User: The target is a four-helix bundle protein from Bacillales, possibly one domain of a longer protein. I also have a starting antibody Fv, which I'd like to improve one variant at a time.
Target sequence: MNFKHGISQYRINHARDYAKYILESVAKVELLFHLSQEGHIDEVKADNGIKSITKEIERSTKELLGYLELRDDMR
Starting heavy and light chains: VH: EVKLVESGGGLVQPGGSLSLSCAASGFTSSISETTWVRQPPGKALEWLALIFIVDNDDTTEYSASVKGRFTISRDNSQSILYLQMNALRAEDSATYYCTRLEITPTPKEYWGQGTTLTVSS VL: DIQMTQSPASLSVSVGETVTITCRATKNIDNYLAWYQQKQGRSPQLLVYAASNLADGVPSRFSGSGSGTQFSLRINSLQSEDFGNYYCQHYYSGPYTFGGGTKLEIK

The predicted pose of the binder on its target:
């Protein structure tokens, strides 16, 4: 089946790379949370790091969706 | 193996500038905290500055004794951390250590061997 | 800024004795306190984090206690390798100040 959305293996591969990056980012959030609970780093530092990672997850999600969406330049 | 090595110490005149380096090898995490600590001969440890790195987002903090004169930074590869020291004074004479908390499931704190700065007229 | 007052400034004791070093913070720092050992001519090494947790490889004769503003490091059955300088440090909020240190001399 030919997709009219402009999807290609190239775009799927980029979307997959962002999905892997998002999964890794969530693992970093969990790490900061646990290290803070164990007293290795203070809560403010952990919270600031988690906020930074969350912004990166949001940006990466937009990139992922952009690679999977129809673009006008495919017309 | 994980290792920290400071370098760049030496003799400078009051009012001079010097940059210290902290070479970090064996670290694989994109999240880390690196700190500079100094110790004048026979004196207590003094915390100077930190850089907390979350991927490409850096946060820095400084002690009042060095704020405005010292700047902590890093290379894009994160293998070298720097301490730029300006407007040096005799009381800045000390051994300077870099230390790093490795942000991993089994966190460890590493210290370098130190590099010595002497500020003398 | 939070200041750390450490006492005593020095101790001269025999192998086998038990010693206690104290550290007081000018503000509540919860349990965000570390203890370091520095042997002569060497870099400091972490002994205790979060007031009471031993770092990996630290002998069980070391113990940390306290919370809030008052903290202690206890060394039971002192060994000859324990001589040197000891420092507390808070990491509650920047700047992360050190105590003035305690020099432990073994007779």
Where does the antibody sit, and how far can the answers be trusted?

Advisor: The modelled site covers two helical stretches of the target, roughly Y21 to E38 and E43 to E56, and the short loop G39 to D42 between them. The heavy chain lies mostly over the helices, with I103 on L31 and L35, and F52 and E33 on K45. The light chain covers the loop, with Y49 on H40 and Y32 on D42. Positions are counted straight along each chain, not by an antibody numbering scheme. Everything here, structures and binding effects alike, is computed, with no laboratory measurement behind it, so whether any of these designs really binds is unknown.

User: How would E to L at heavy-chain position 33 change the binder's engagement with the target?

Advisor: It is predicted to strengthen engagement, so this edit is carried forward. Position 33 is in CDR-H1, where E makes a salt bridge to target K45 and packs against it. L keeps the packing and gives up the charge pairing. In the new model, heavy-chain E61 forms a salt bridge with K45 and heavy-chain L50 packs on it. A likely reading is that L suits the greasy part of the lysine side chain while E61 answers its charge.

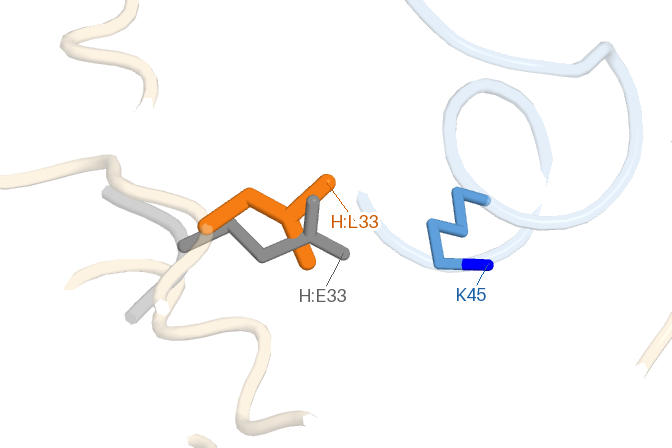
Close-up of E to L at heavy-chain position 33 beside target K45, with the old side chain in gray, the new one in orange and the target in blue. Throughout, dashed lines are the polar contacts of just the one model drawn; the description keeps to bonds found in a majority of the models.

User: My supervisor asked me to check a four-edit variant: heavy-chain F to K at position 52 and D to R at position 55, with light-chain Y to Q at position 32 and Y to T at position 49. Is it a better binder than the best design so far?

Advisor: No, it is predicted to be a much poorer one, and the best design so far stands. In that design, F52 packs on K45, D55 makes a salt bridge with K28, and the two light-chain tyrosines cover D42 and H40. The variant has no reliable modelled pose, so its new contacts can't be read. K and R would bring positive charge towards lysines, which probably doesn't help, but the four edits can't be separated.

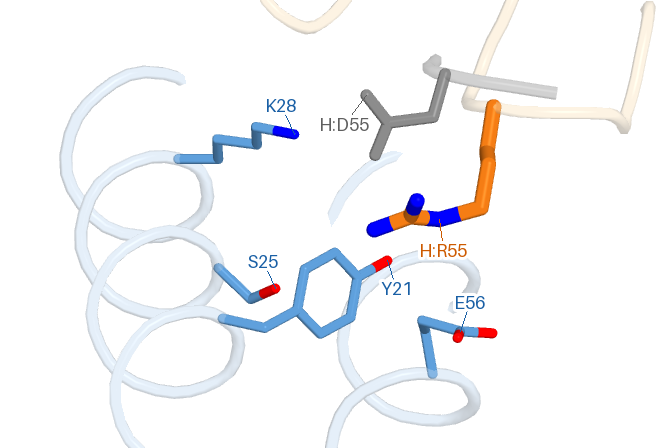
Close-up of D to R at heavy-chain position 55, laid onto the earlier design's pose, with target Y21, S25, K28 and E56.

User: Describe the change in predicted affinity when light-chain Y49 becomes H and light-chain Y96 becomes F.

Advisor: Predicted affinity falls sharply, and neither edit is kept. Y49, a framework residue, packs on H40, while Y96 in CDR-L3 hydrogen-bonds to K45. F has no hydroxyl, so it can't replace that bond, which may be part of the cost. The model doesn't place this variant with confidence, and the share owed to each edit is unknown.

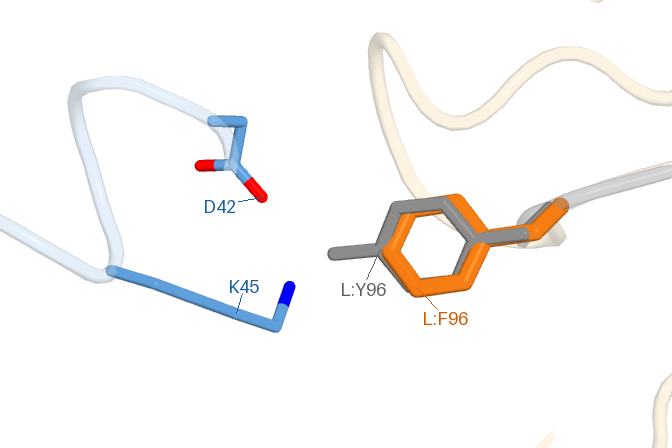
Close-up of Y to F at light-chain position 96, laid onto the earlier design's pose, with target D42 and K45.

User: Would P to E at heavy-chain position 107, together with Y to N at light-chain position 49, hurt how this binder sticks to the target?

Advisor: Yes, it's predicted to hurt badly, so both edits are dropped. P107 in CDR-H3 packs on L35 and H40, and light-chain Y49 packs on H40 too. Both edits swap a side chain that packs for a more polar one, a plausible handicap beside L35. Without a trustworthy pose, the blame can't be divided.

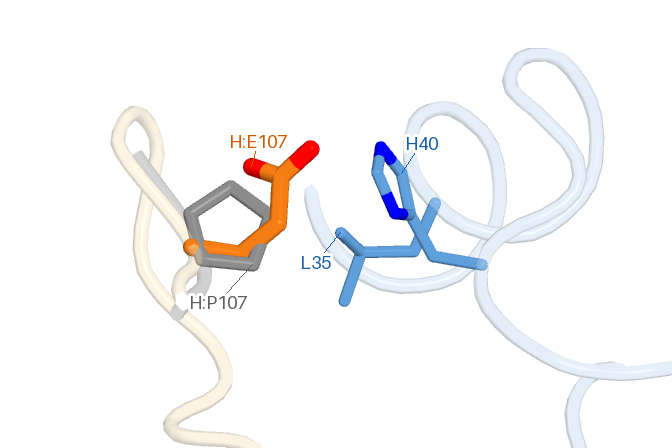
Close-up of P to E at heavy-chain position 107, with target L35 and H40.

User: Here is a heavy-chain set: F to E at position 52, D to S at 57, L to S at 101 and I to W at 103. Does it make the binder stick better to the target?

Advisor: No, binding is predicted to be far worse, and the best design so far is unchanged. It has F52 on K45, D57 bonded to and packed on S52, L101 grazing H40 and I41, and I103 packed on L31 and L35. W is much larger than I and may not fit between those leucines. That is only one candidate among four edits, and the variant's pose is too uncertain to settle it.

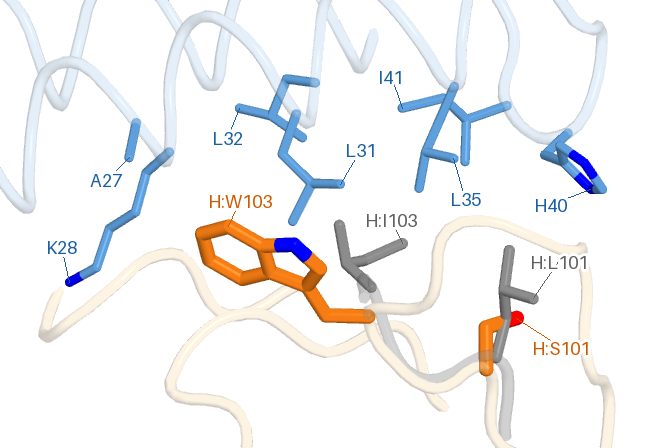
Close-up of I to W at position 103 and L to S at position 101 of the heavy chain, laid onto the earlier design's pose, with target A27, K28, L31, L32, L35, H40 and I41.

User: How would I to V at position 103 plus P to R at position 107, both in CDR-H3, change engagement with the target?

Advisor: Engagement is predicted to weaken greatly, and neither edit is adopted. I103 fills space against L31 and L35, and P107 packs on L35 and H40. V is slightly smaller than I, and R puts a charge where P had packed on a leucine; either could matter. No dependable pose emerges to show which does.

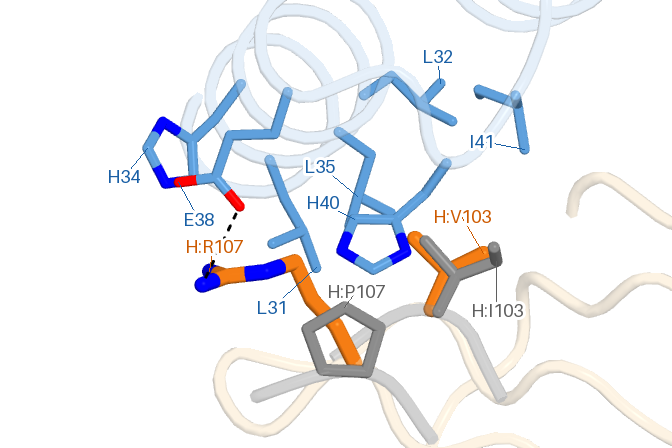
Close-up of P to R at position 107 and I to V at position 103 of the heavy chain, with target L31, L32, H34, L35, E38, H40 and I41.

User: Is the version with F to W at heavy-chain position 52 and N to K at light-chain position 53 a better binder than the best design so far?

Advisor: Yes, it's the better binder by prediction, and both edits are carried forward. At position 52, in CDR-H2, F packs only on K45. W packs on K45 and L32, and hydrogen-bonds to N48 and to the backbone of K45. In CDR-L2, N53 hardly meets E38, whereas K53 hydrogen-bonds to that residue's backbone. W offers a larger aromatic surface plus a polar group, which fits the added contacts, but the two edits share the credit.

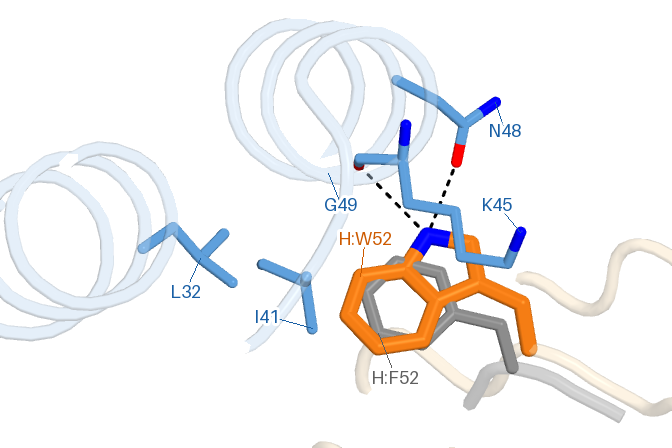
Close-up of F to W at heavy-chain position 52, with target L32, I41, K45, N48 and G49.

User: Describe the change in predicted affinity from W to Y at heavy-chain position 52, with nothing else altered.

Advisor: Predicted affinity drops a long way, so W52 stays. As the only edit, it carries the whole effect: in this background, Y is a poor stand-in for W. Y is smaller, which may cost some of the packing on L32 and K45. Yet it is also aromatic and able to hydrogen-bond, and with no confident pose the contacts don't really explain so large a fall.

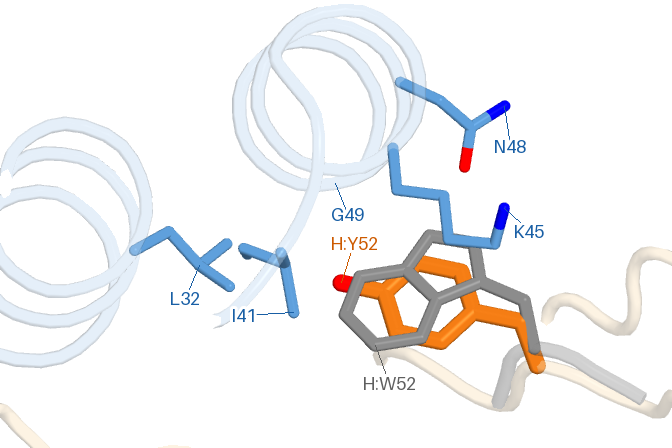
Close-up of W to Y at heavy-chain position 52, laid onto the earlier design's pose, with target L32, I41, K45, N48 and G49.

User: Would L to F at heavy-chain position 33 hurt how this binder sticks to the target?

Advisor: Yes, it's predicted to hurt, though less drastically than many of the others, and L33 is retained. L packs on K45, while F in the same place only grazes it. This is a single edit, so the loss belongs to it. The bulkier, rigid ring probably fits less well here than the flexible L.

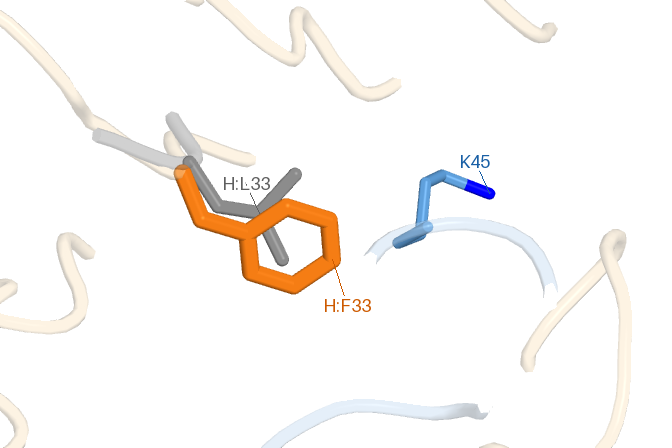
Close-up of L to F at heavy-chain position 33, with target K45.

User: Does combining W to F at position 52 with V to A at position 54, both in CDR-H2, make the binder stick better to the target?

Advisor: No, it is predicted to make binding much worse, and both edits are left out. W52 has its packing and hydrogen bonds around K45 and N48, while V54 packs on G49, S52 and I53. F can't hydrogen-bond through its side chain, and A offers less surface than V. Both losses are plausible causes, but the pose is unreliable and the pair can't be split.

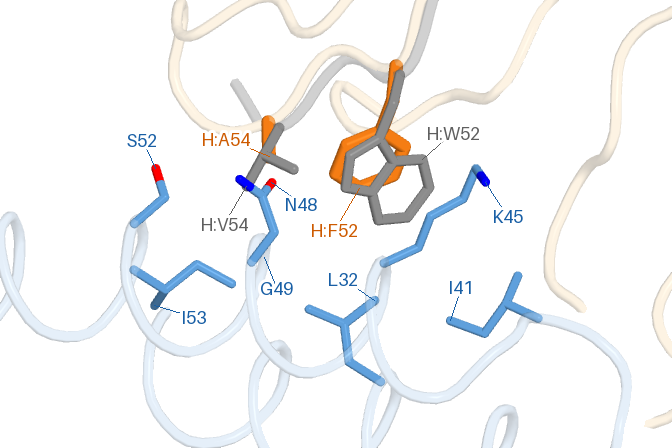
Close-up of W to F at position 52 and V to A at position 54 of the heavy chain, laid onto the earlier design's pose, with target L32, I41, K45, N48, G49, S52 and I53.

User: How would this set change engagement: heavy-chain S to A at position 30, T to A at 59 and L to D at 101, with light-chain Y to L at position 32?

Advisor: It is predicted to weaken engagement severely, and the best design so far holds. There, S30 hydrogen-bonds to K28 and light-chain Y32 packs on D42, while T59 and L101 make only marginal contact. A can't replace the hydrogen bond from S30, a possible contributor. With four edits and no settled pose, nothing firmer can be said.

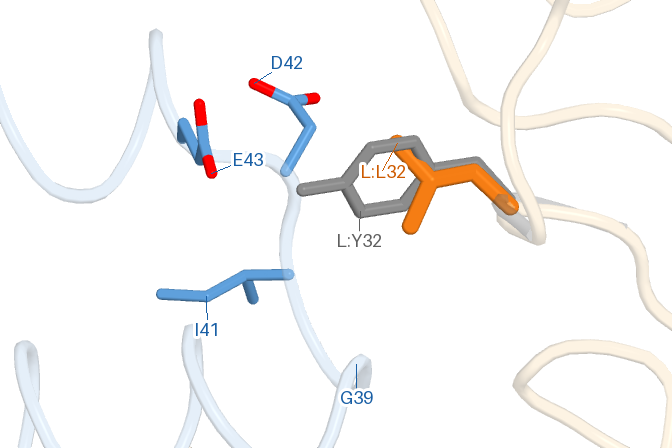
Close-up of Y to L at light-chain position 32, laid onto the earlier design's pose, with target G39, I41, D42 and E43.

User: My supervisor asked about another set: heavy-chain V to L at position 54 and I to V at 103, with light-chain Y to N at 32 and Y to T at 49. Is it better than the best design so far?

Advisor: No, it's predicted to be the poorer binder, and none of the four edits is kept. Here the contacts can be followed. L54 keeps G49 but loses S52 and I53, V103 keeps L31 but loses L35, and N32 and T49 just brush the loop. Elsewhere, L33 no longer packs on K45, and the bonds from W52 to N48 and from light-chain Y96 to K45 disappear. Light-chain Y91 gains packing on I41, but light-chain D30 now sits near the like-charged E43. Smaller side chains at three of the positions probably leave the interface thinner, though the edits aren't separable.

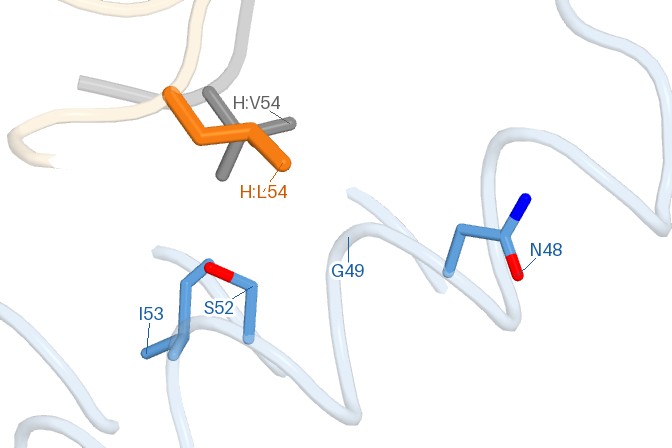
Close-up of V to L at heavy-chain position 54, with target N48, G49, S52 and I53.

User: Describe the change in predicted affinity from S to R at heavy-chain position 30.

Advisor: Predicted affinity falls steeply, and S30 remains. S, in CDR-H1, hydrogen-bonds to K28. R finds no stable partner, the whole binder shifts in the model, and light-chain Y49 loses its hydrogen bond to H40. As the only edit, R30 is responsible. Its size and its positive charge near K28 are the likely problem.

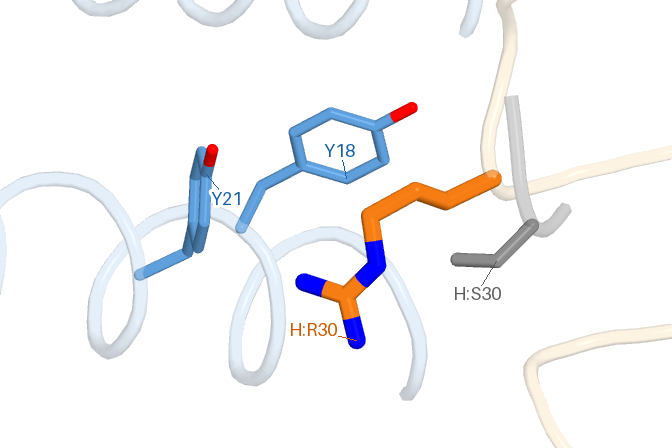
Close-up of S to R at heavy-chain position 30, with the old binder laid onto the new pose and target Y18 and Y21 shown.

User: Would this set hurt how the binder sticks: heavy-chain L to I at position 33, W to Y at 52 and D to N at 55, plus light-chain N to R at position 31?

Advisor: No, it should help, by prediction, and all four edits are carried forward. I33 still packs on K45. Y52 gives up L32 and N48 but keeps its hydrogen bond to the backbone of K45 and packs on K45 and G49. N55 trades a salt bridge with K28 for hydrogen bonds to both K28 and E56, and packs on E56. In CDR-L1, R31 gains hydrogen bonds to the backbone of S36 and Q37, where N31 had no lasting contact. Neutral N probably sits more easily than D between a positive and a negative residue. Y52 was predicted to do badly alone, so its value seems to depend on its companions, and no single edit earns the credit.

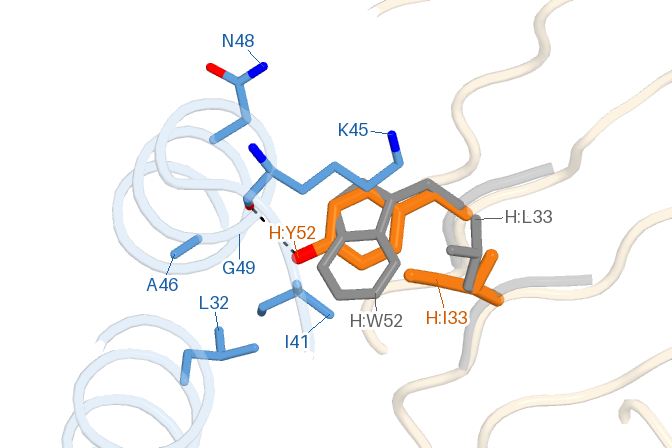
Close-up of W to Y at position 52 and L to I at position 33 of the heavy chain, with target L32, I41, K45, A46, N48 and G49.

User: Does I to L at heavy-chain position 103 make the binder stick better to the target?

Advisor: No, it makes predicted binding far worse, and I103 is kept. I packs on L31 and L35; L merely grazes L31. The pose moves, and heavy-chain I31 loses L32 while N55 loses E56. I and L are equally greasy and equal in atom count, so the shape of the side chain is the likely difference.

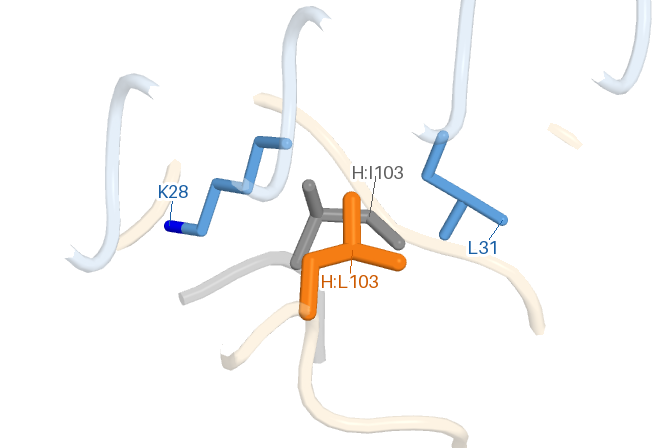
Close-up of I to L at heavy-chain position 103, with the old binder laid onto the new pose and target K28 and L31 shown.

User: How would that same I to L at position 103, now joined by P to A at heavy-chain position 105, change engagement?

Advisor: It is predicted to weaken engagement heavily, and the best design so far stays put. P105 packs on L31, next to the ground I103 covers. L103 is already predicted to be very costly alone, and A105 evidently doesn't rescue it. Whether A105 does harm of its own can't be told, as the pose is not dependable.

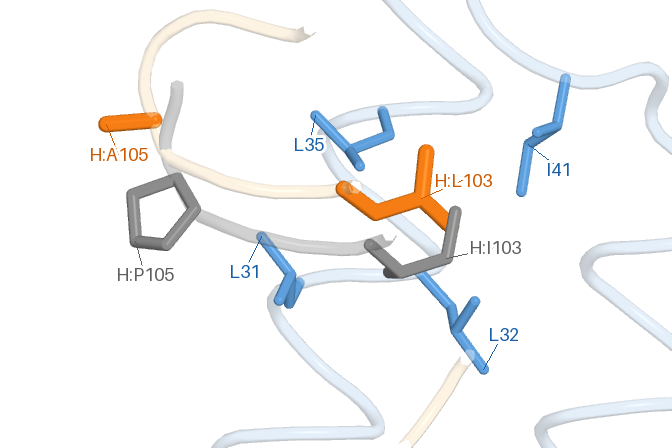
Close-up of I to L at position 103 and P to A at position 105 of the heavy chain, laid onto the earlier design's pose, with target L31, L32, L35 and I41.

User: Is the version with heavy-chain I to L at position 33 and N to D at position 55 a better binder than the best design so far?

Advisor: No, it's predicted to be a much poorer binder, so I33 and N55 stay. Both L33 and D55 served in an earlier best design, but alongside W52 rather than Y52. D would place a negative charge near E56, where N hydrogen-bonds, which may explain part of the fall. The pair was changed together and no clear pose results, so that remains a guess.

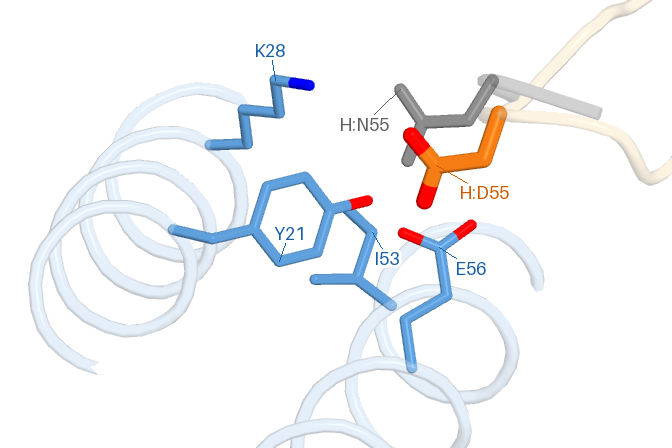
Close-up of N to D at heavy-chain position 55, laid onto the earlier design's pose, with target Y21, K28, I53 and E56.

User: Describe the change in predicted affinity from heavy-chain I to N at position 33 and N to K at 55, with light-chain Y to R at 49 and Y to F at 91.

Advisor: Predicted affinity falls by a wide margin, and all four edits are rejected. They touch I33 on K45, N55 between K28 and E56, light-chain Y49 on H40, and light-chain Y91, which hydrogen-bonds to the backbone of G39. K55 would bring a positive charge near K28, one possible fault. The model gives no firm pose to weigh it against the rest.

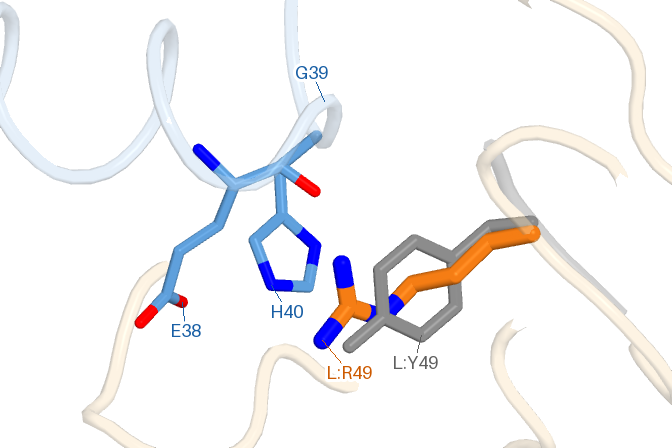
Close-up of Y to R at light-chain position 49, laid onto the earlier design's pose, with target E38, G39 and H40.

User: Which design comes out on top, and how does it differ from the start?

Advisor: The best is the variant that brought in I33, Y52 and N55 on the heavy chain and R31 on the light chain, on top of the earlier K53 on the light chain. It is predicted to bind far better than the start, with moderate confidence in its modelled interface.
Final heavy and light chains: VH: EVKLVESGGGLVQPGGSLSLSCAASGFTSSISITTWVRQPPGKALEWLALIYIVNNDDTTEYSASVKGRFTISRDNSQSILYLQMNALRAEDSATYYCTRLEITPTPKEYWGQGTTLTVSS VL: DIQMTQSPASLSVSVGETVTITCRATKNIDRYLAWYQQKQGRSPQLLVYAASKLADGVPSRFSGSGSGTQFSLRINSLQSEDFGNYYCQHYYSGPYTFGGGTKLEIK

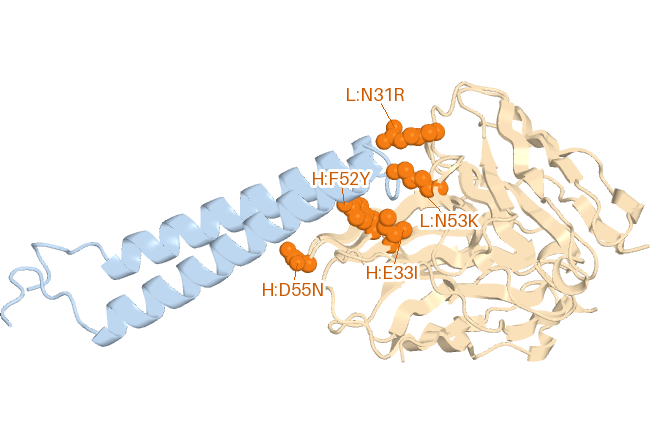
The whole final complex, with the target in pale blue, the binder in pale orange and the side chains that differ from the start as orange spheres.

User: So what does this target want from a binder?

Advisor: The predictions favor a greasy heavy-chain centre, polar contacts around it, and tyrosines over the loop.

On the heavy chain, keep I at position 103 against L31 and L35: L alone is predicted to be very costly, and V and W appear only in sets that lose. Keep P105 and P107 beside it, though neither was tested alone. At position 33, a mid-sized aliphatic such as L or I suits K45, with E61 meeting its charge; F is worse. Position 52 favors an aromatic that can also hydrogen-bond, but the choice between W and Y depends on the neighbours. V54 is best left alone, since both A and L come in losing sets. Keep S30 small and polar, as R is strongly disfavored. At position 55, N fits between K28 and E56, while R and K fall in losing sets.

On the light chain, keep Y at positions 32, 49, 91 and 96. Every set that replaces one is predicted to lose, though none isolates a single tyrosine. R31 and K53 reach the backbone at S36, Q37 and E38, and both arrived in winning sets.

Above all, avoid adding positive charge near K28 and K45, and avoid reshaping the side chain that meets L31 and L35.